Mutations in an antibody Fv modelled against FtsH

The target was a portion of FtsH, the ATP-dependent zinc metalloprotease of Enterobacteriaceae: MASESNGRKVDYSTFLQEVNNDQVREARINGREINVTKKDSNRYTTYIPVQDPKLLDNLLTKNVKVVGEPPEEPLEHHHHHH

The starting binder was an antibody Fv with these heavy and light chains: VH: QVQLQQSRAELARPGASVKMSCKASGYTSTSNAIQWVKQRPGQALEWIGYIQIDDGYKKNNQKFKDKATLTADKSSSTAYMQLSSLTSDDSAVYYCARWEDYDAYWGQGTTLTVSS VL: DIVLTQSPAILSVTPGDSVSLSCRASQSVRKHLHWYQQRSHESPRLLITYATNLASGIPSRFSGNGSGTDFTLNINSVETEDFGMYFCQQNEQEPVTFGGGTKLEIK

This is the structural model for those sequences.
Amino acid sequence: MASESNGRKVDYSTFLQEVNNDQVREARINGREINVTKKDSNRYTTYIPVQDPKLLDNLLTKNVKVVGEPPEEPLEHHHHHH
Amino acid sequence: QVQLQQSRAELARPGASVKMSCKASGYTSTSNAIQWVKQRPGQALEWIGYIQIDDGYKKNNQKFKDKATLTADKSSSTAYMQLSSLTSDDSAVYYCARWEDYDAYWGQGTTLTVSS
Amino acid sequence: DIVLTQSPAILSVTPGDSVSLSCRASQSVRKHLHWYQQRSHESPRLLITYATNLASGIPSRFSGNGSGTDFTLNINSVETEDFGMYFCQQNEQEPVTFGGGTKLEIK
């Protein structure tokens, strides 16, 4: 059954391949969750399985727009920066 | 196989609004977004924006932010575009499309004629 | 906005001729340049993605090259079904933009 949250889920290795192929427009990072927008406007979610210290450098080198999303505050679940 | 079926041609008066539709059927493993494109004769195609049917996420070309409103109905797999405050410049063929890395699928187009 | 300029505006040829169509971007779009065919009264049909990749179902007489700002669509031995409009599209930067087109017509 497909997830209802952010649609499609994609493996982190596939995400990295797409970054290397210049197919990614934007990565919105919330902890280990990345909401990805591709150059064809399609979007998906991927998860960082372990800390990846090279991730930010790879994204910036490939001119991916990187947006940090702060963690959701306790007691609030309707914030626009979810 | 992906199919995009667009609503019938529209004839409208200046100042009115119209709402056209794009019904998606078939399966694609990578595409969620429905693109909207305007084509006037003798002019380059213009990107209006896109909407994702499943969650309603959308983005408009700034040029069209006050002209075109994009909506979607997940249960019918249908995207909608409403054009407001119509003028003769809005007379065009409007396409919906699904774009992927290596493929593209386009609807048949909806012709809008705005005449006084 | 990135402007795509296509030339020539009209290209008159005889079936069997080989032709090249040009698309020039006002700034680099890297390889994010795509080519479409549009015959009279039809929807656009994707020919080439990412400057050089032939789309599914497209005959091999079509090919593309280029990167950055200068791009070419090649049609080797034009066939009668090839007459119509050809336009380029960039999606490197939003808004997505299109060229004004080259009309390929019979001489």
């Amino acid at each position: 059954m497909a997830s209802e949250s952010n649609g499609r889920k994609v493996d982190y290795s596939t995400f990295l391949q797409e970054v290397n192929n210049d197919q990614v427009r934007e990565a919105r990072i919330n902890g280990r969750e990345i909401n990805v927008t591709k150059k064809d406007s399609n979007r998906y979610t991927t998860y960082i399985p372990v800390q990846d210290p090279k991730l930010l450098d790879n994204l910036l080198t490939k001119n991916v727009k990187v947006v940090g999303e702060p963690p959701e505050e306790p007691l609030e679940h309707h914030h626009h920066h979810h | 196989q992906v199919q995009l079926q667009q609503s019938r041609a529209e004839l409208a008066r200046p100042g009115a609004s119209v709402k056209m539709s794009c019904k998606a059927s078939g399966y694609t493993s990578t595409s969620n977004a429905i693109q909207w494109v305007k084509q006037r004769p003798g002019q380059a195609l213009e990107w209006i924006g896109y909407i994702q049917i499943d969650d309603g996420y959308k983005k408009n070309n700034q040029k069209f932010k006050d002209k075109a409103t994009l909506t979607a109905d997940k249960s019918s797999s249908t995207a909608y575009m409403q054009l407001s405050s119509l003028t003769s410049d809005d007379s065009a063929v409007y396409y919906c499309a699904r774009w992927e890395d290596y493929d593209a699928y386009w609807g048949q187009g909806t012709t809008l004629t705005v005449s006084s | 906005d990135i402007v795509l300029t296509q030339s020539p505006a009209i290209l008159s040829v005889t079936p069997g001729d080989s032709v090249s169509l040009s698309c020039r971007a006002s700034q680099s779009v890297r390889k994010h340049l795509h080519w479409y065919q549009q015959r009279s009264h039809e929807s656009p049909r994707l020919l080439i993605t990412y400057a050089t990749n032939l789309a599914s179902g497209i005959p091999s007489r079509f090919s593309g090259n280029g990167s950055g700002t200068d791009f070419t669509l090649n049609i080797n031995s034009v066939e009668t079904e090839d007459f119509g409009m050809y336009f380029c599209q960039q999606n490197e930067q939003e808004p997505v933009t299109f060229g004004g087109g080259t009309k390929l017509e019979i001489k």

The site centred on target residues K38 to R43, a loop and its flanking strands, together with nearby D22, Q23 and R25. The heavy chain mainly met D40 to R43, and the light chain D22, R25 and K39. Numbering is sequential along each chain, and binder residues are labelled heavy or light. All structures and binding effects described here were computed, not measured. Each design was made from, and compared with, the current lead, initially the starting Fv.

The first design, light E94L, replaced a CDR-L3 glutamate that lay against target R25 and formed a salt bridge with it. It was predicted to bind worse. Leucine still touched R25, but the salt bridge was gone, as was a backbone hydrogen bond from light E92 to target K39. Nonpolar contact apparently could not substitute for the charge pairing.

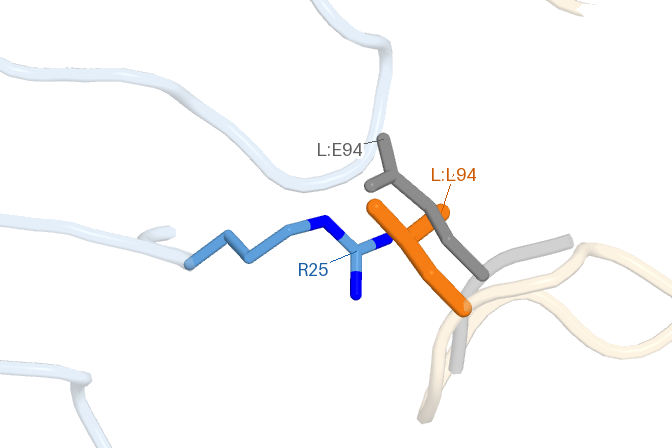
Light E94L beside target R25, with the old side chain gray, the new one orange and target residues blue. Only one of the repeated predictions is pictured each time, with dashes for its possible hydrogen bonds; the text counts only contacts that most of the models share.

Heavy D54E lengthened a CDR-H2 aspartate that had no steady contact with the target. Predicted binding was essentially unchanged. The glutamate found no partner either, which probably explains why small contact changes elsewhere were its only visible effect.

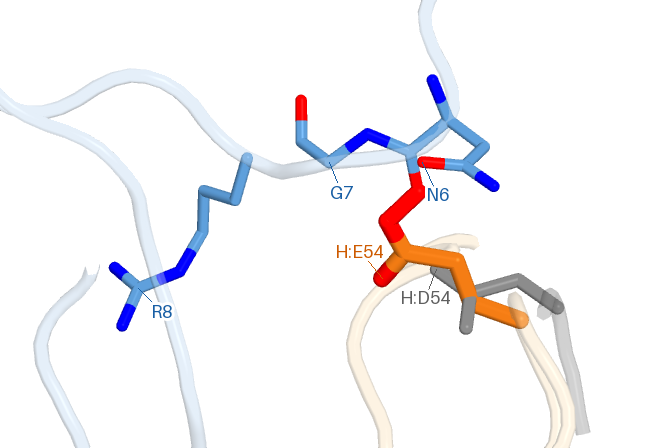
Heavy D54E with target N6, G7 and R8.

Heavy D101N neutralised a CDR-H3 residue that touched target Q23, formed a salt bridge with K38 and a backbone hydrogen bond with D40, and sat near the like charges of E18 and D40. The design was predicted to bind about as well as the lead. Asparagine hydrogen-bonded to K38 and kept the backbone bond, but left Q23. Relief from repulsion may have offset the lost salt bridge.

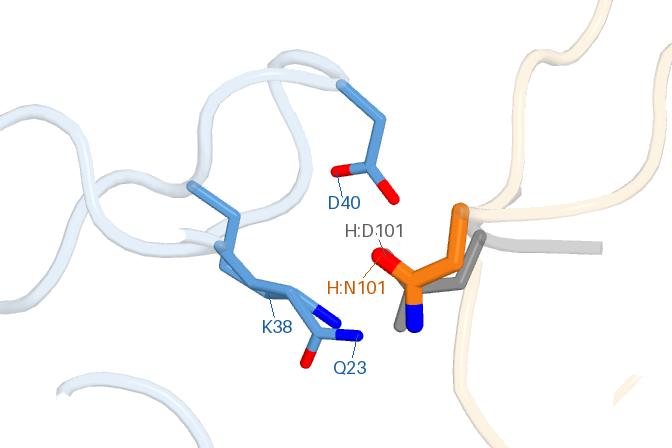
Heavy D101N with target Q23, K38 and D40.

Heavy Y50F removed the hydroxyl from a CDR-H2 tyrosine resting on target S41. This made little difference to predicted binding. Phenylalanine rested on the same serine, suggesting that the hydroxyl was dispensable.

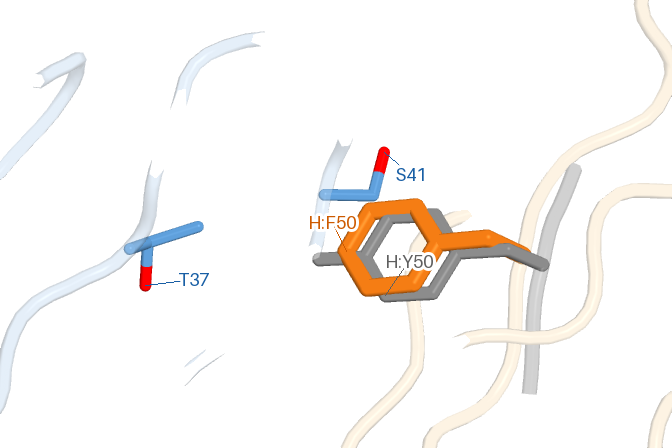
Heavy Y50F with target T37 and S41.

Heavy Q52I changed a CDR-H2 glutamine that hydrogen-bonded to the backbone of target S41 and lay against R43. The mutation was predicted to strengthen binding, and the design became the current lead. Isoleucine gave up the hydrogen bond but stayed against R43. Meanwhile heavy N32 gained a hydrogen bond to the R43 backbone, and heavy A33 came into contact with target N42. The compact, branched side chain may have let CDR-H1 settle closer to this strand.

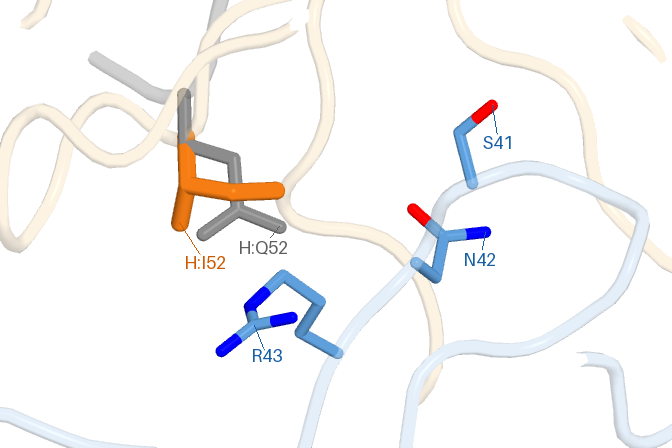
Heavy Q52I with target S41, N42 and R43.

With heavy I52 in place, heavy Y57E put an acid where a CDR-H2 tyrosine had leaned on target R43. Binding was predicted to stay about the same. The glutamate formed a salt bridge with R43, and heavy Y50 gained a hydrogen bond to that arginine. These polar interactions seemed only to compensate for the lost ring contact.

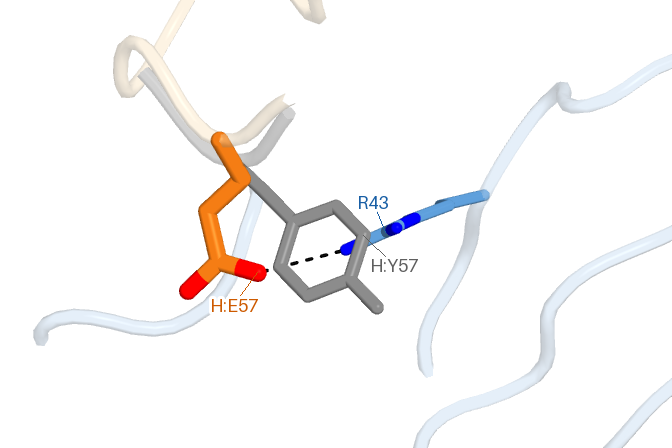
Heavy Y57E with target R43.

Heavy Y57R replaced the same tyrosine, again beside target R43, with a basic residue. This design was predicted to bind worse. The arginine still touched R43 but brought positive charge close to both it and target R28, and heavy N32 lost its hydrogen bonds to target N42 and R43. Repulsion was the likely cause.

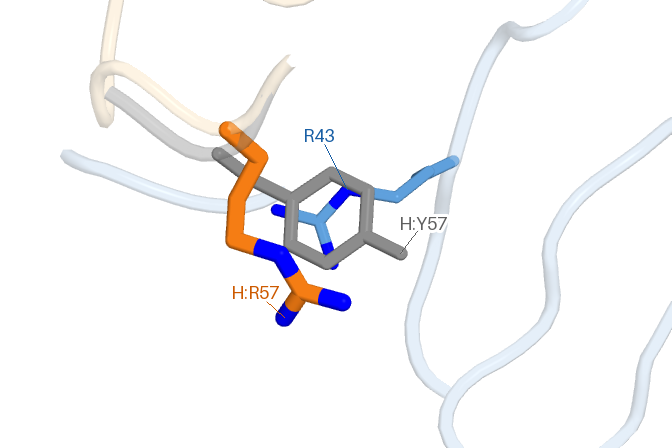
Heavy Y57R with target R43.

Heavy Y57Q exchanged that ring on target R43 for a neutral amide. No clear change in binding was predicted. Glutamine and heavy Y50 each lay against R43 and hydrogen-bonded to it. The arginine thus appeared to accept aromatic, acidic and amide partners about equally.

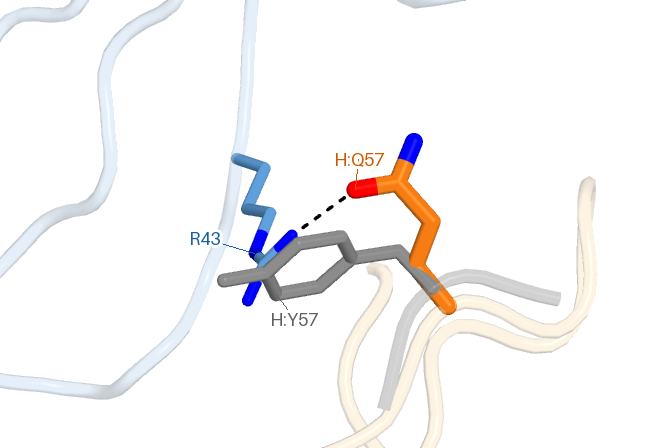
Heavy Y57Q with target R43.

Heavy Q35N shortened a CDR-H1 glutamine that hydrogen-bonded to target S41 and to the backbone of D40. It was predicted to weaken binding greatly. Asparagine scarcely reached either residue. Although the amide was preserved, losing a methylene probably left it too far away to anchor the target loop.

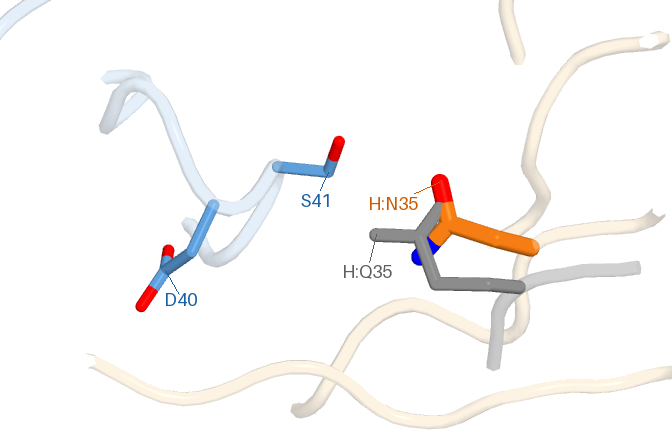
Heavy Q35N with target D40 and S41.

Heavy Y50W enlarged the ring resting on target S41. The model predicted worse binding. Tryptophan touched target T37, S41 and R43 and hydrogen-bonded to S41. However, heavy N32 lost its hydrogen bonds to target N42 and R43, merely touching N42, and heavy A33 no longer lay against N42. The bulkier ring may have won its contacts by displacing CDR-H1.

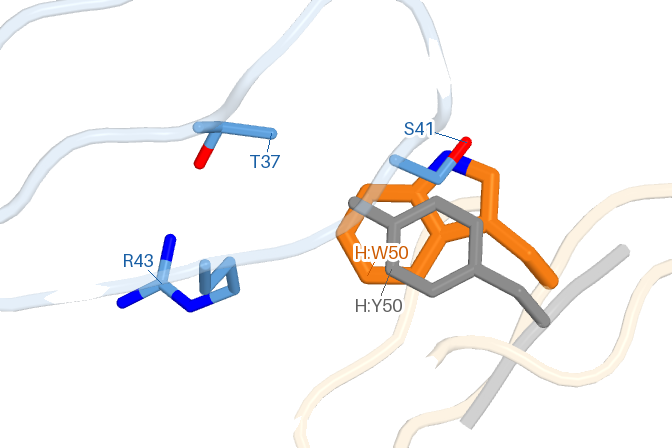
Heavy Y50W with target T37, S41 and R43.

Heavy A33Q replaced a CDR-H1 alanine that sat against target S41 and N42 and made a backbone hydrogen bond to N42. The design was predicted to bind far worse. No reliable pose emerged, so its contacts could not be read. Most plausibly, glutamine did not fit where a methyl group had met the target so closely.

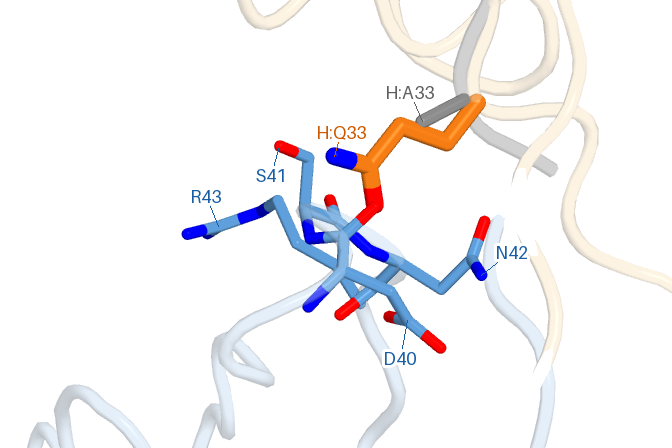
Heavy A33Q laid onto the earlier design's pose, with target D40, S41, N42 and R43.

Heavy D54P introduced proline at the CDR-H2 position whose aspartate made no steady target contact. A large weakening of binding was predicted. Proline made no steady contact either, but the pose shifted. Heavy N32 lost its bond to target R43, heavy A33 its side-chain contact with N42, and light N91 its close fit against K39. Proline restricts the backbone and lacks an amide hydrogen, so it may have distorted the loop.

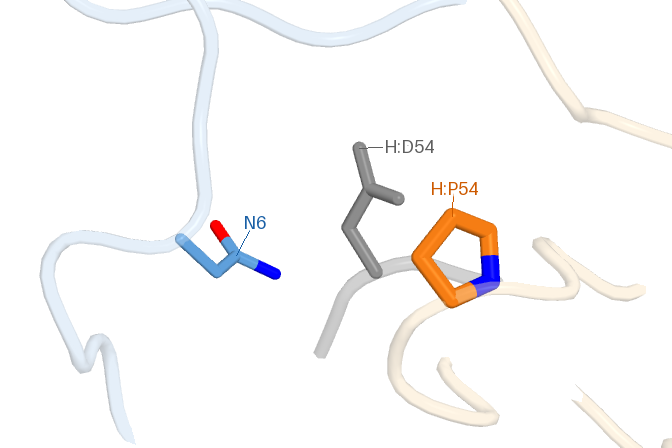
Heavy D54P with target N6.

Heavy Y50T substituted a small, branched side chain for the ring on target S41. It was predicted to bind worse. Threonine still touched S41, so the contacts did not explain the result. Taken with phenylalanine and tryptophan, it suggested that a single aromatic ring best filled this space.

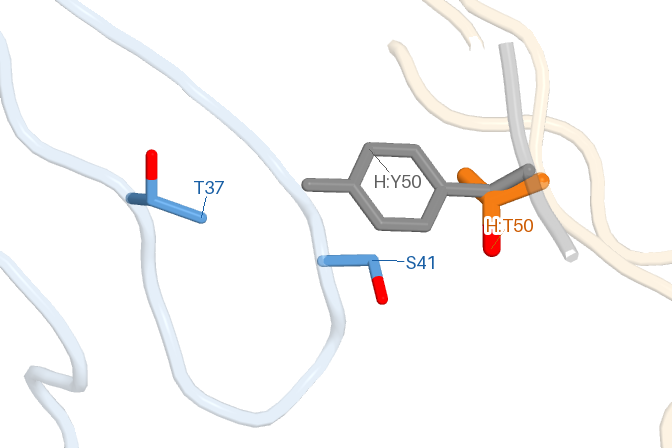
Heavy Y50T with target T37 and S41.

Heavy D54Y placed a large aromatic side chain where aspartate had been free of the target. Predicted binding remained much the same. Tyrosine reached target N6 and G7, but these peripheral contacts apparently added little.

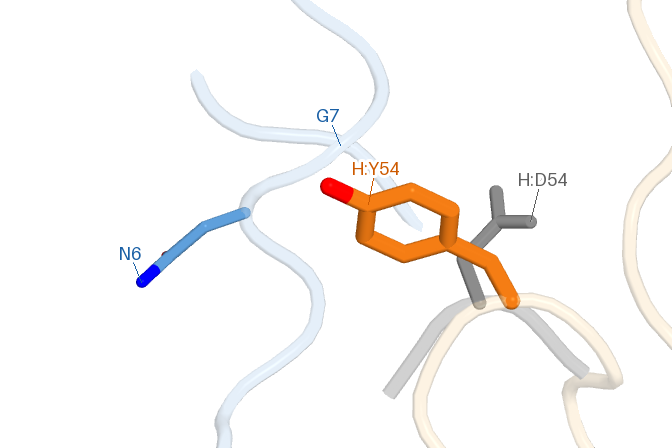
Heavy D54Y with target N6 and G7.

Heavy S29Q altered a CDR-H1 serine that, in the current lead, made a backbone hydrogen bond to target R8. The design was predicted to bind much as before. Glutamine kept that bond, presumably because it did not depend on the side chain.

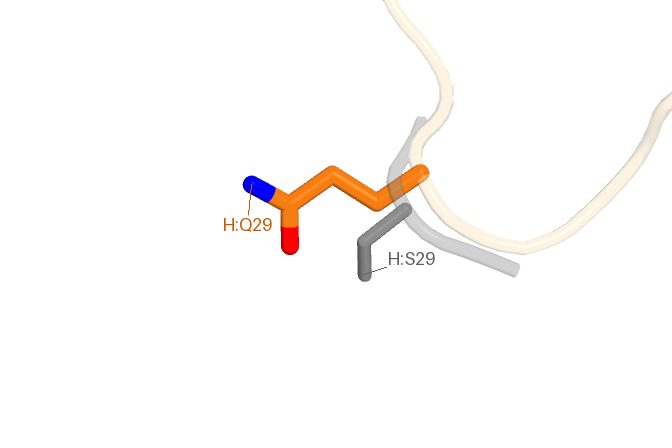
Heavy S29Q, with no target residue close enough to be drawn.

Light H32N replaced a CDR-L1 histidine that hydrogen-bonded to the backbone of target D22 and lay against D22 and K39. This design was predicted to bind better and became the current lead. Asparagine kept the hydrogen bond and shed the other contacts. Light R30 gained a hydrogen bond to the backbone of target K62, heavy T30 met R8, and heavy D55 regained its salt bridge with R43, while heavy A33 and I52 eased away from N42 and R43 respectively. The smaller side chain may have allowed the whole Fv to seat more favorably.

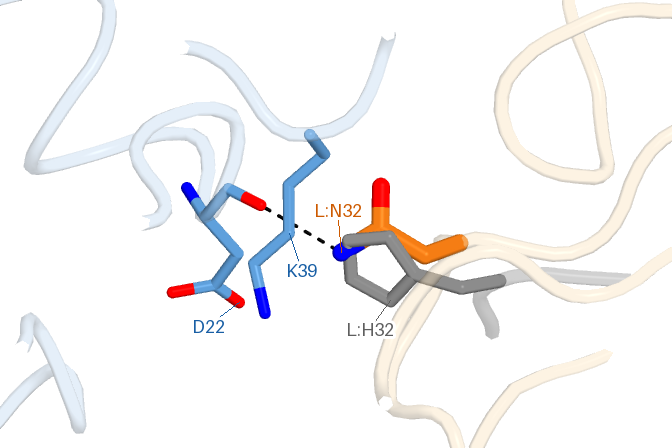
Light H32N with target D22 and K39.

The best design overall carried heavy Q52I + light H32N. Its interface was modelled with confidence, and it was predicted to bind far better than the starting Fv.

Its sequences were: VH: QVQLQQSRAELARPGASVKMSCKASGYTSTSNAIQWVKQRPGQALEWIGYIIIDDGYKKNNQKFKDKATLTADKSSSTAYMQLSSLTSDDSAVYYCARWEDYDAYWGQGTTLTVSS VL: DIVLTQSPAILSVTPGDSVSLSCRASQSVRKNLHWYQQRSHESPRLLITYATNLASGIPSRFSGNGSGTDFTLNINSVETEDFGMYFCQQNEQEPVTFGGGTKLEIK

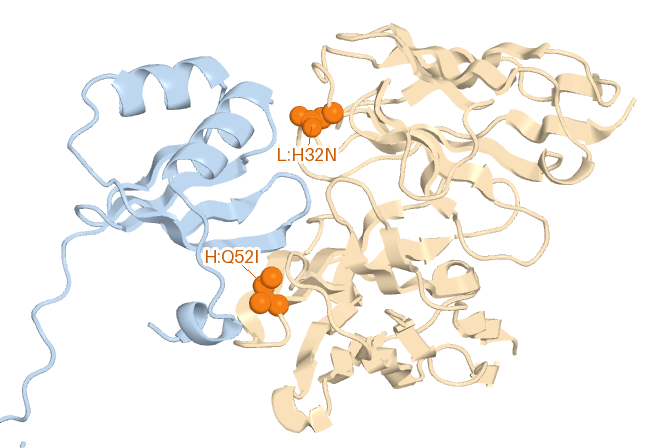
The final complex, with the target pale blue, the binder pale orange and side chains that differ from the start shown as orange spheres.

The predictions favored a close fit to target D40 through R43. This called for an amide with the reach of glutamine at heavy 35, a small residue at heavy 33 and a single aromatic ring at heavy 50. Isoleucine was preferred to glutamine at heavy 52, perhaps indirectly, since it made no steady target contact in the final model. On the light chain, the predictions favored an acid at 94 facing target R25 and a compact hydrogen-bonding side chain at 32 facing the D22 backbone. Salt bridges from light R30 to target D22, light E92 to K39 and heavy D55 to R43 also featured in the final interface, though those binder residues were never varied.

Heavy 29, 54, 57 and 101 allowed some substitution without predicted gain. The changes to avoid were positive charge at heavy 57 near target R28 and R43, proline at heavy 54, added bulk at heavy 33 or 50, shorter side chains at heavy 35 or 50, and loss of the acid at light 94. Extra contacts alone did not ensure better predicted binding, least of all when they cost the hydrogen bonds between CDR-H1 and the target strand.